# Reading antibody substitutions against a Rho termination protein

The target is Rho termination protein from unclassified Acidobacteriota, possibly a single domain of it: MEWKDLEKMTVLKLREEALKFPEIEGVHGKNKEQLMDELAKSLGIEKPHVHFAEKVVHTKSDLKHKIKELKTERENVLQAHDHKKLHDVRRQVHKLKHEIRKIEAKAAHS

The starting antibody Fv, numbered sequentially along each chain, is: VH: QVQLVQSGAEVKKPGASVKVSCKASGYTFKRYFIHWVRQAPGQGLEWMGYINPVTGGAKYNEKFKGKATMTSDTSASTAYMELSSLRSDDTAVYYCARSPTLGPLSFDYWGQGTTVTVSS VL: DIVMTQSPSTLSASVGDRVTITCKASQSISKFLAWYQQKPGKAPKLLISDASTLQSGVPSRFSGSGSGTEFTLTISSLQPDDFATYFCQQGLKFPLTFGQGTKLEIK

This is the structural model for those sequences.
Amino acid sequence: MEWKDLEKMTVLKLREEALKFPEIEGVHGKNKEQLMDELAKSLGIEKPHVHFAEKVVHTKSDLKHKIKELKTERENVLQAHDHKKLHDVRRQVHKLKHEIRKIEAKAAHS
Amino acid sequence: QVQLVQSGAEVKKPGASVKVSCKASGYTFKRYFIHWVRQAPGQGLEWMGYINPVTGGAKYNEKFKGKATMTSDTSASTAYMELSSLRSDDTAVYYCARSPTLGPLSFDYWGQGTTVTVSS
Amino acid sequence: DIVMTQSPSTLSASVGDRVTITCKASQSISKFLAWYQQKPGKAPKLLISDASTLQSGVPSRFSGSGSGTEFTLTISSLQPDDFATYFCQQGLKFPLTFGQGTKLEIK
């Protein structure tokens, strides 16, 4: 059972399957990608690695969202005086910002 | 060879609890829900709920919420159902059965059943 | 809850007979209907899933048909091993529900 098995399903079929899982809420309000993500967690299926070049806009948006989450975590870690976690969070933010710059550099054609 | 082997018969007094086990073998435990179905003496079949062995999430027939608690130990390929505050009308055979987590909600393999008798 | 109603409740038949058991759902369940055979003191055995899909190891004299609200289980030529109680079960909506059973007895 693999991610590809979910990809082949229609949204309607994914909803039918998702309704079997009590941990998946708001099934009717979710799109195909959201349903696949939730089902994969409940089925124990790993999401395959996404190729960078095919998803530039979505990947950049995902990275920006992750950075925002890490910045919130950074503030909480600062208040807790946890220097080791603070170092790790800062390193993660730096790595994600670097990846965004690589995407922007690759797309920079005037 | 798919097998579901249940724990042995239990005789209990009203107010007690009982925990029934269902040990699975011969298949990938995480690929199937484990359902619990009861059959009172001389009666039909009644679906009680299931456990998802991946997440530990359970779905209950509303009739049995608060009566039944369904859990699993995935490392032991075993599902459990605990019945609390037993009454005489809880006397029944309790079956475990599996269905695919992706696919039809039908029960292709069943445990042998566990008889729970509640009497004073 | 979806109510599953079987008919008849008891059926008397002879070896070699063709028998039909009917299952009616209180609302459409599409094709999501299973049939089980149960002998005294034993767990139920799945015969048919998705209204008409015969399970591995089940004799070809068993067949199922129907969709929506009405379904049938047919045994084309009854054998001594077929005397048992039969249940239908819907697998579309929770709670999953069974018919009340049909006892198939020797005539």

Nothing here has been assayed; all structures and effects on binding are a model's predictions.

## The contacts around target K20 and S42

Heavy-chain V54 lies in CDR-H2. What happens with V54→N?

Result: The substitution is predicted to be damaging, so the starting design remains the baseline. Valine rests against target S42, L43 and G44, whereas the asparagine variant has no reliable pose. A polar amide probably suits this patch less well than a small hydrophobic group.

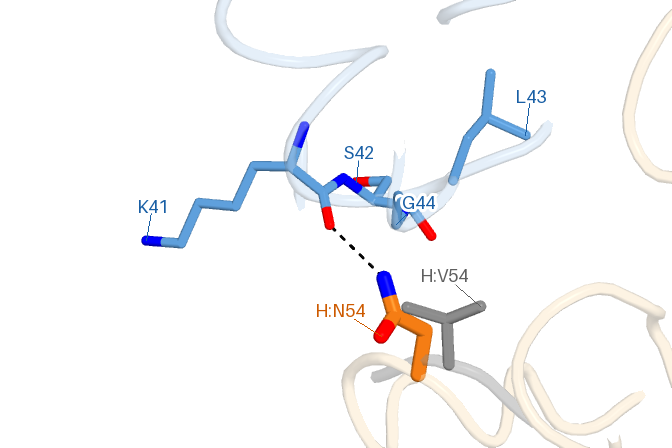
Heavy-chain V54→N, with the old side chain gray, the new one orange, and target K41, S42, L43 and G44 blue. In every panel, a dashed line is a polar contact in that particular model; only those that persist from model to model count as bonds in the text.

What about two tryptophans, heavy-chain V54→W and light-chain F94→W?

Result: The model calls this pair damaging and cannot place the antibody with confidence. In the baseline, light-chain F94 of CDR-L3 lies against target K20. Either larger ring might crowd its site, but their effects cannot be separated.

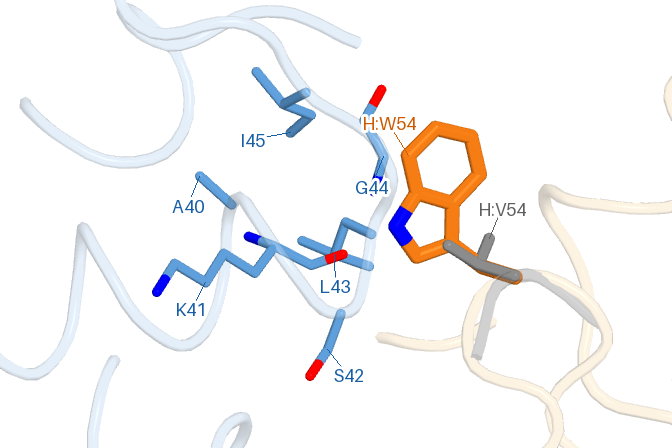
Heavy-chain V54→W, overlaid on the baseline pose near target S42, L43 and G44.

How do heavy-chain F33→V and L105→G fare together?

Result: They are predicted to be damaging, and no dependable pose emerges. Heavy-chain F33 in CDR-H1 covers target K20 and F21, while heavy-chain L105 in CDR-H3 meets the same lysine. Lysine has a long hydrocarbon stem, and shrinking both neighbours plausibly uncovers it.

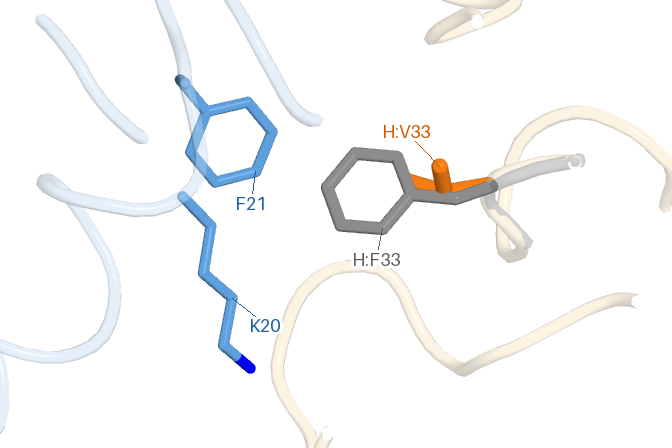
Heavy-chain F33→V, overlaid on the baseline pose beside target K20 and F21.

What follows from heavy-chain Y50→D with light-chain F94→Q?

Result: The predicted effect is damaging. Heavy-chain Y50 in CDR-H2 hydrogen-bonds to the backbone of target K20, the residue that light-chain F94 touches. Aspartate may be too short to keep that bond, though the variant's geometry is uncertain.

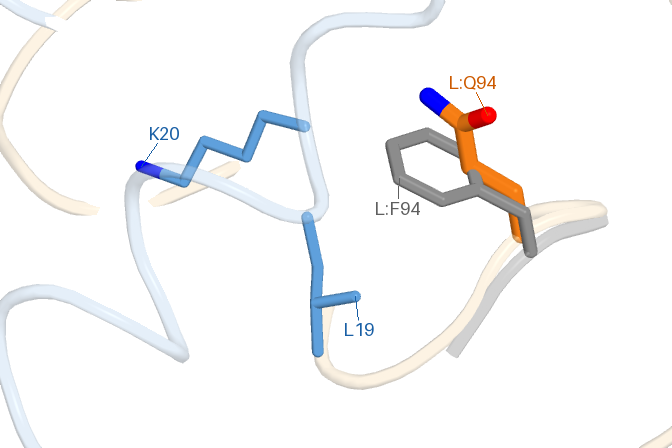
Light-chain F94→Q, overlaid on the baseline pose near target L19 and K20.

How does the design respond to heavy-chain F33→M and A58→R?

Result: This variant is predicted to be damaging and has no trustworthy pose. It removes the ring beside target K20 and F21 and adds a long, charged side chain where alanine only grazes target P22. Either change could be responsible.

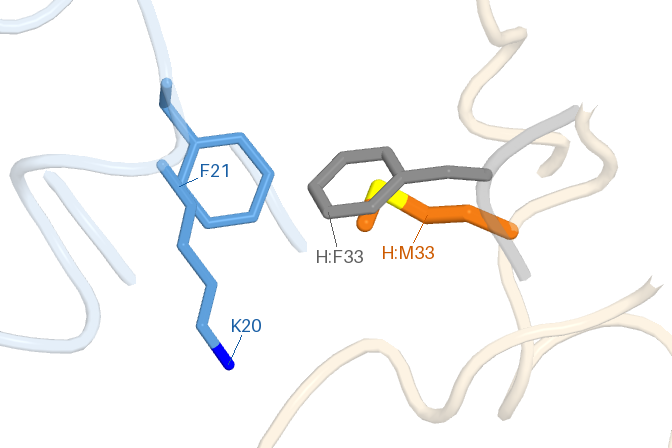
Heavy-chain F33→M beside target K20 and F21.

What if heavy-chain F33→T accompanies heavy-chain Y50→P?

Result: The combination is modelled as damaging, with its placement unresolved. Two aromatic contacts with target K20 are replaced at once. Proline cannot supply tyrosine's hydrogen bond and may also distort the strand.

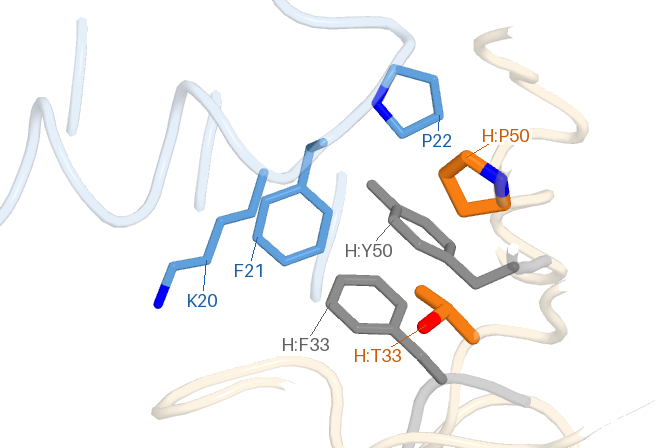
Heavy-chain F33→T and Y50→P near target K20, F21 and P22.

## CDR-H3 and its neighbours at target M1, F21 and L43

What does heavy-chain P100→Y do alongside light-chain F94→D?

Result: The pair is predicted to be tolerated, leaving the design about level, and is not carried forward. Proline only brushes target K20, while tyrosine reaches target M1. The light chain loses its contact with target K20, but heavy-chain Y50 now leans on that lysine and the heavy-chain T101 backbone hydrogen-bonds to it. Heavy-chain K59 also bonds to the target L19 backbone, so gains may offset the loss.

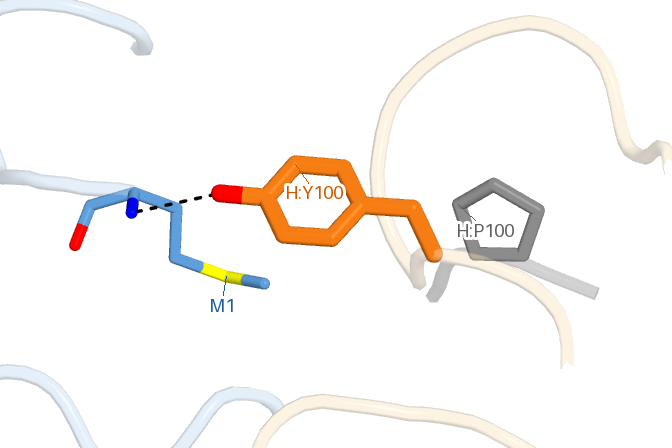
Heavy-chain P100→Y beside target M1.

One position along CDR-H3, what does heavy-chain T101→M do?

Result: It is predicted to be advantageous and becomes the baseline. Threonine skims target M1, E17, K20, F21 and L43, whereas methionine settles against target L43. A longer nonpolar side chain seems to suit this hydrophobic patch, even though heavy-chain R31, K59 and L102 lose contact with target M1, P22 and M9, respectively.

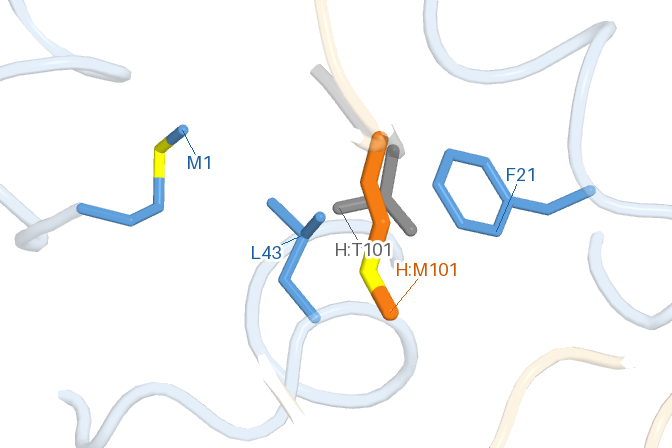
Heavy-chain T101→M among target M1, F21 and L43.

On this baseline, what is the effect of heavy-chain F33→V alone?

Result: The model finds it severely damaging. Phenylalanine contacts target F21, and with valine there is no convincing pose. Because the substitution stands alone, it suggests that the ring's reach and broad face matter.

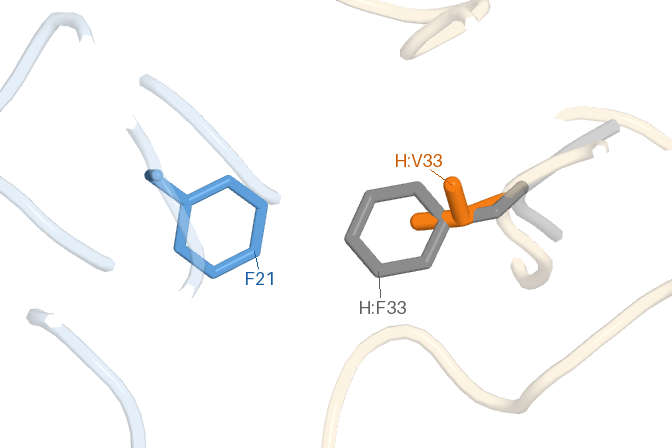
Heavy-chain F33→V beside target F21.

How do heavy-chain Y32→D and M101→G compare with the baseline?

Result: They are predicted to be strongly damaging, leaving the pose in doubt. The CDR-H1 tyrosine has no lasting target contact, while glycine removes the side chain that meets target L43. That loss is a plausible cause, although the new aspartate could also disturb its loop.

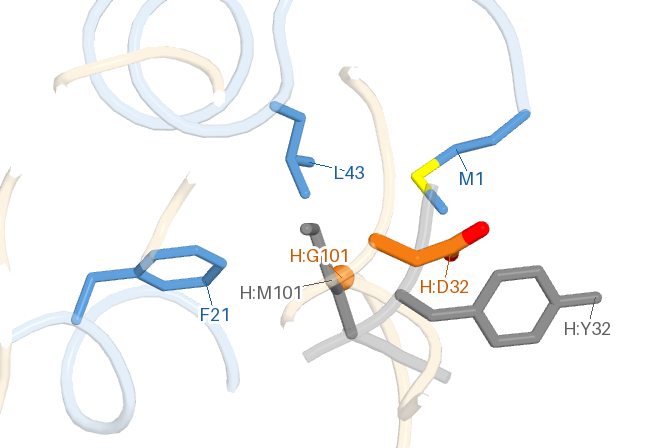
Heavy-chain Y32→D and M101→G with target M1, F21 and L43.

What about heavy-chain M101→N with L102→F?

Result: A severely damaging effect is predicted, and the complex cannot be modelled reliably. Asparagine puts a polar group where methionine meets target L43. Phenylalanine replaces a leucine fitted against target M1, E17 and L43, so polarity, shape or both may be at fault.

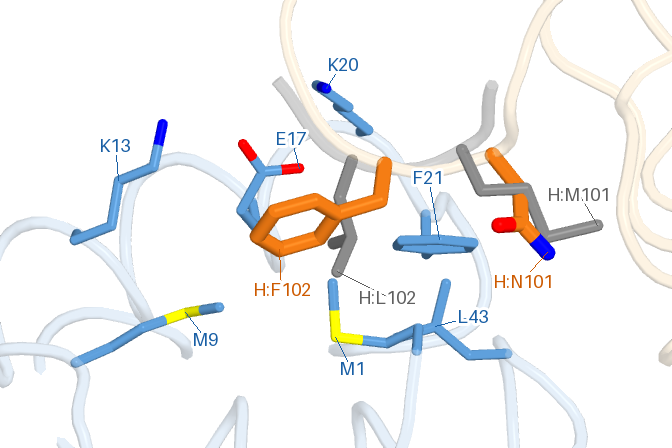
Heavy-chain M101→N and L102→F near target M1, M9, E17, F21 and L43.

What happens with heavy-chain M101→P by itself?

Result: Proline is predicted to be strongly damaging. It keeps methionine's contact with target L43, adds target M1 and makes a backbone hydrogen bond to target K20. These contacts do not explain the outcome.

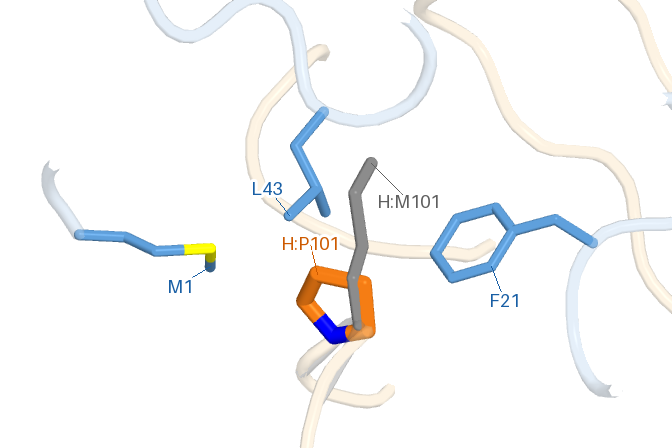
Heavy-chain M101→P among target M1, F21 and L43.

In neighbouring CDR-H2, how do heavy-chain Y50→G and N52→F fare?

Result: The variant is modelled as severely damaging, with no settled pose. The tyrosine hydrogen-bonds to the target K20 backbone, and the asparagine to target E23 and the target S42 backbone. Neither replacement has a side chain able to make those bonds, which may explain the drop.

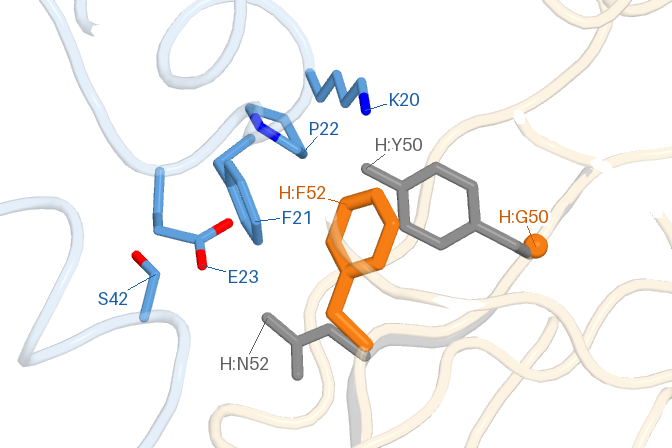
Heavy-chain Y50→G and N52→F, overlaid on the baseline pose near target K20, E23 and S42.

What comes of heavy-chain M101→L with light-chain F94→A?

Result: The pair is predicted to be advantageous, and both substitutions enter the baseline. Leucine touches target F21 as well as L43, and its backbone hydrogen-bonds to target K20. Alanine gives up the light-chain contact with that lysine, but heavy-chain F33 regains one. Heavy-chain N52 also meets target F21, and heavy-chain K59 bonds to the target L19 backbone. Leucine may fill the patch better, though neither substitution is tested alone.

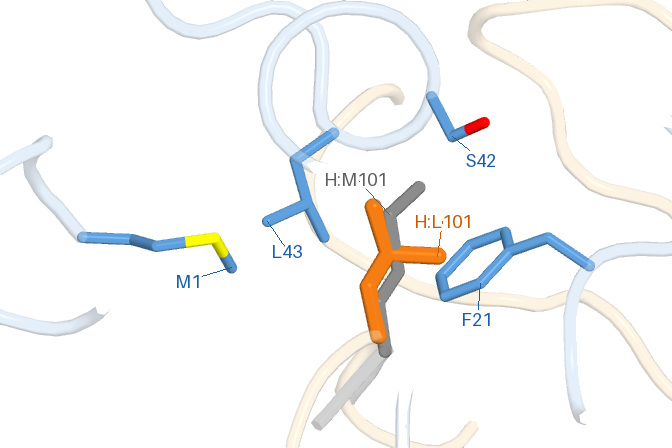
Heavy-chain M101→L among target M1, F21, S42 and L43.

How does the design take heavy-chain N52→I and L101→W?

Result: The prediction is strongly damaging. Tryptophan keeps leucine's contacts and spreads onto target M1, L6, M9 and E17, while heavy-chain L102 loses target M1 and L43. Isoleucine still touches target F21 but forfeits asparagine's hydrogen bonds to target E23 and S42. The added surface apparently cannot make up for lost bonds and a neighbour's lost packing.

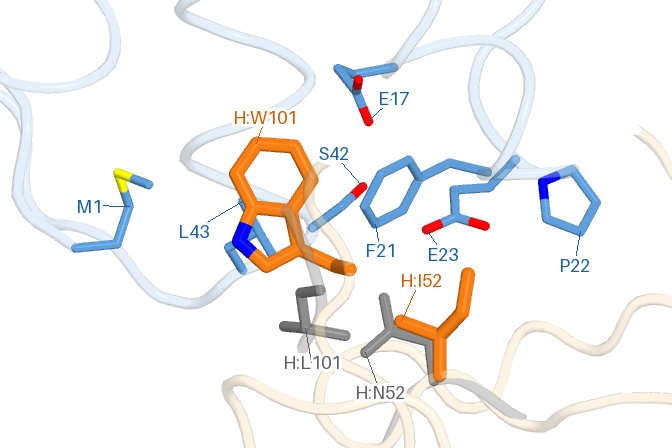
Heavy-chain N52→I and L101→W near target M1, E17, F21, E23, S42 and L43.

## The rim at target P22, E23 and G44

What do heavy-chain G57→A and light-chain F32→H do together?

Result: They are predicted to be advantageous, and both join the baseline. Glycine hardly reaches target P22 and E23, whereas alanine sits against both. In CDR-L1, histidine grazes target E16, where phenylalanine has no steady contact. Heavy-chain K59 loses its bond to target L19. The added methyl group offers the clearer explanation, but the histidine may contribute.

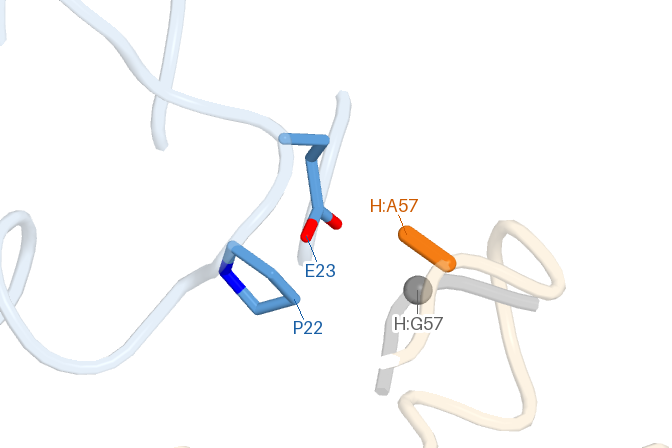
Heavy-chain G57→A beside target P22 and E23.

What is the effect of heavy-chain V54→H with G103→Y?

Result: The model rates this variant severely damaging. Histidine trades valine's packing against target S42 and L43 for contact with target G44 and a bond to the target K41 backbone. Tyrosine lies across target E16, E17 and K20, keeping glycine's backbone bond to E17 but losing the one to K20. Heavy-chain R31 gains bonds to the target backbone, yet heavy-chain F33, N52 and L102 each lose a contact. The extra bulk may push the central packing apart.

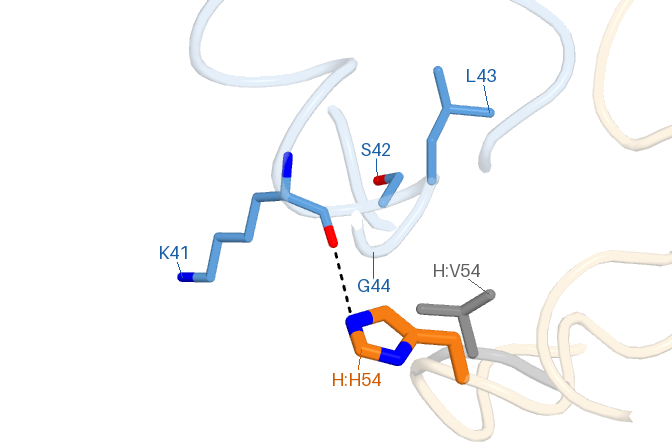
Heavy-chain V54→H near target K41, S42, L43 and G44.

How do heavy-chain V54→E and A57→G compare with the baseline?

Result: They are predicted to be strongly damaging. Glutamate meets target L43 and G44 instead of S42 and L43, bringing a charge beside a hydrophobic residue. Glycine loosens the contact with target P22 and E23. Both may cost something, despite the return of the bond from heavy-chain K59 to target L19.

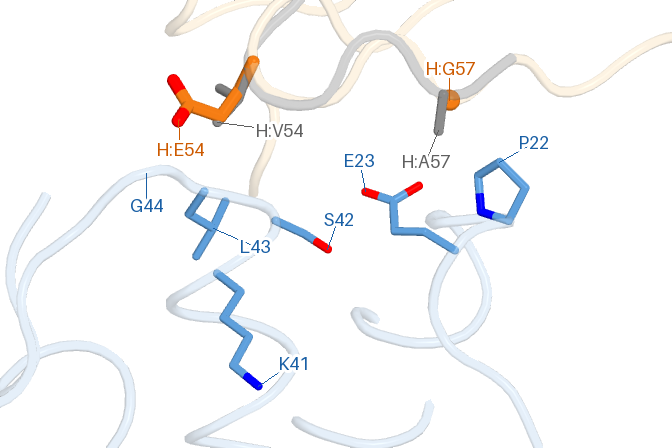
Heavy-chain V54→E and A57→G near target P22, E23, S42, L43 and G44.

## The whole interface

The best design carries heavy-chain G57→A and T101→L with light-chain F32→H and F94→A. It is predicted to be far better than the start, with a confidently modelled interface.

Its sequence is: VH: QVQLVQSGAEVKKPGASVKVSCKASGYTFKRYFIHWVRQAPGQGLEWMGYINPVTGAAKYNEKFKGKATMTSDTSASTAYMELSSLRSDDTAVYYCARSPLLGPLSFDYWGQGTTVTVSS VL: DIVMTQSPSTLSASVGDRVTITCKASQSISKHLAWYQQKPGKAPKLLISDASTLQSGVPSRFSGSGSGTEFTLTISSLQPDDFATYFCQQGLKAPLTFGQGTKLEIK

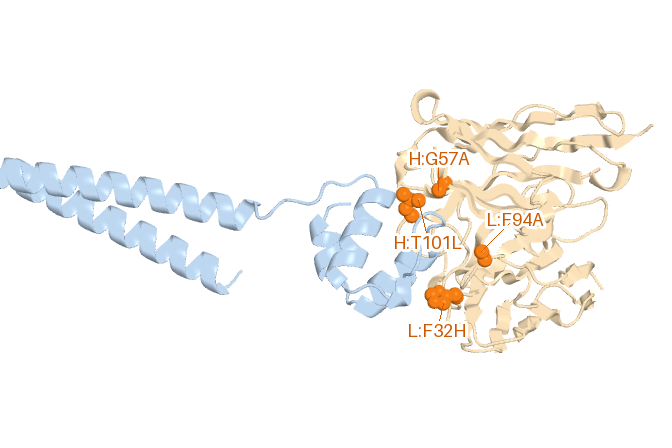
The final complex, with the target pale blue, the antibody pale orange and side chains that differ from the start as orange spheres.

The predictions favor an interface carried by the heavy chain, with medium-sized hydrophobic side chains at heavy-chain 101 and 102 covering target M1, M9, F21 and L43. Around target K20, they favor keeping the aromatic ring of heavy-chain F33, along with heavy-chain Y50, G103 and L105, although those three change only in pairs. In CDR-H2, they favor heavy-chain N52 for hydrogen bonds to target E23 and S42, and compact nonpolar residues at heavy-chain 54 and 57. The light-chain F94 ring appears dispensable.

They disfavor proline at heavy-chain 101, valine at heavy-chain 33 and asparagine at heavy-chain 54. Paired substitutions also caution against charge at heavy-chain 54, removing the CDR-H2 hydrogen bonds, and large rings at heavy-chain 54 or 101 to 103, even when those rings touch more of the target.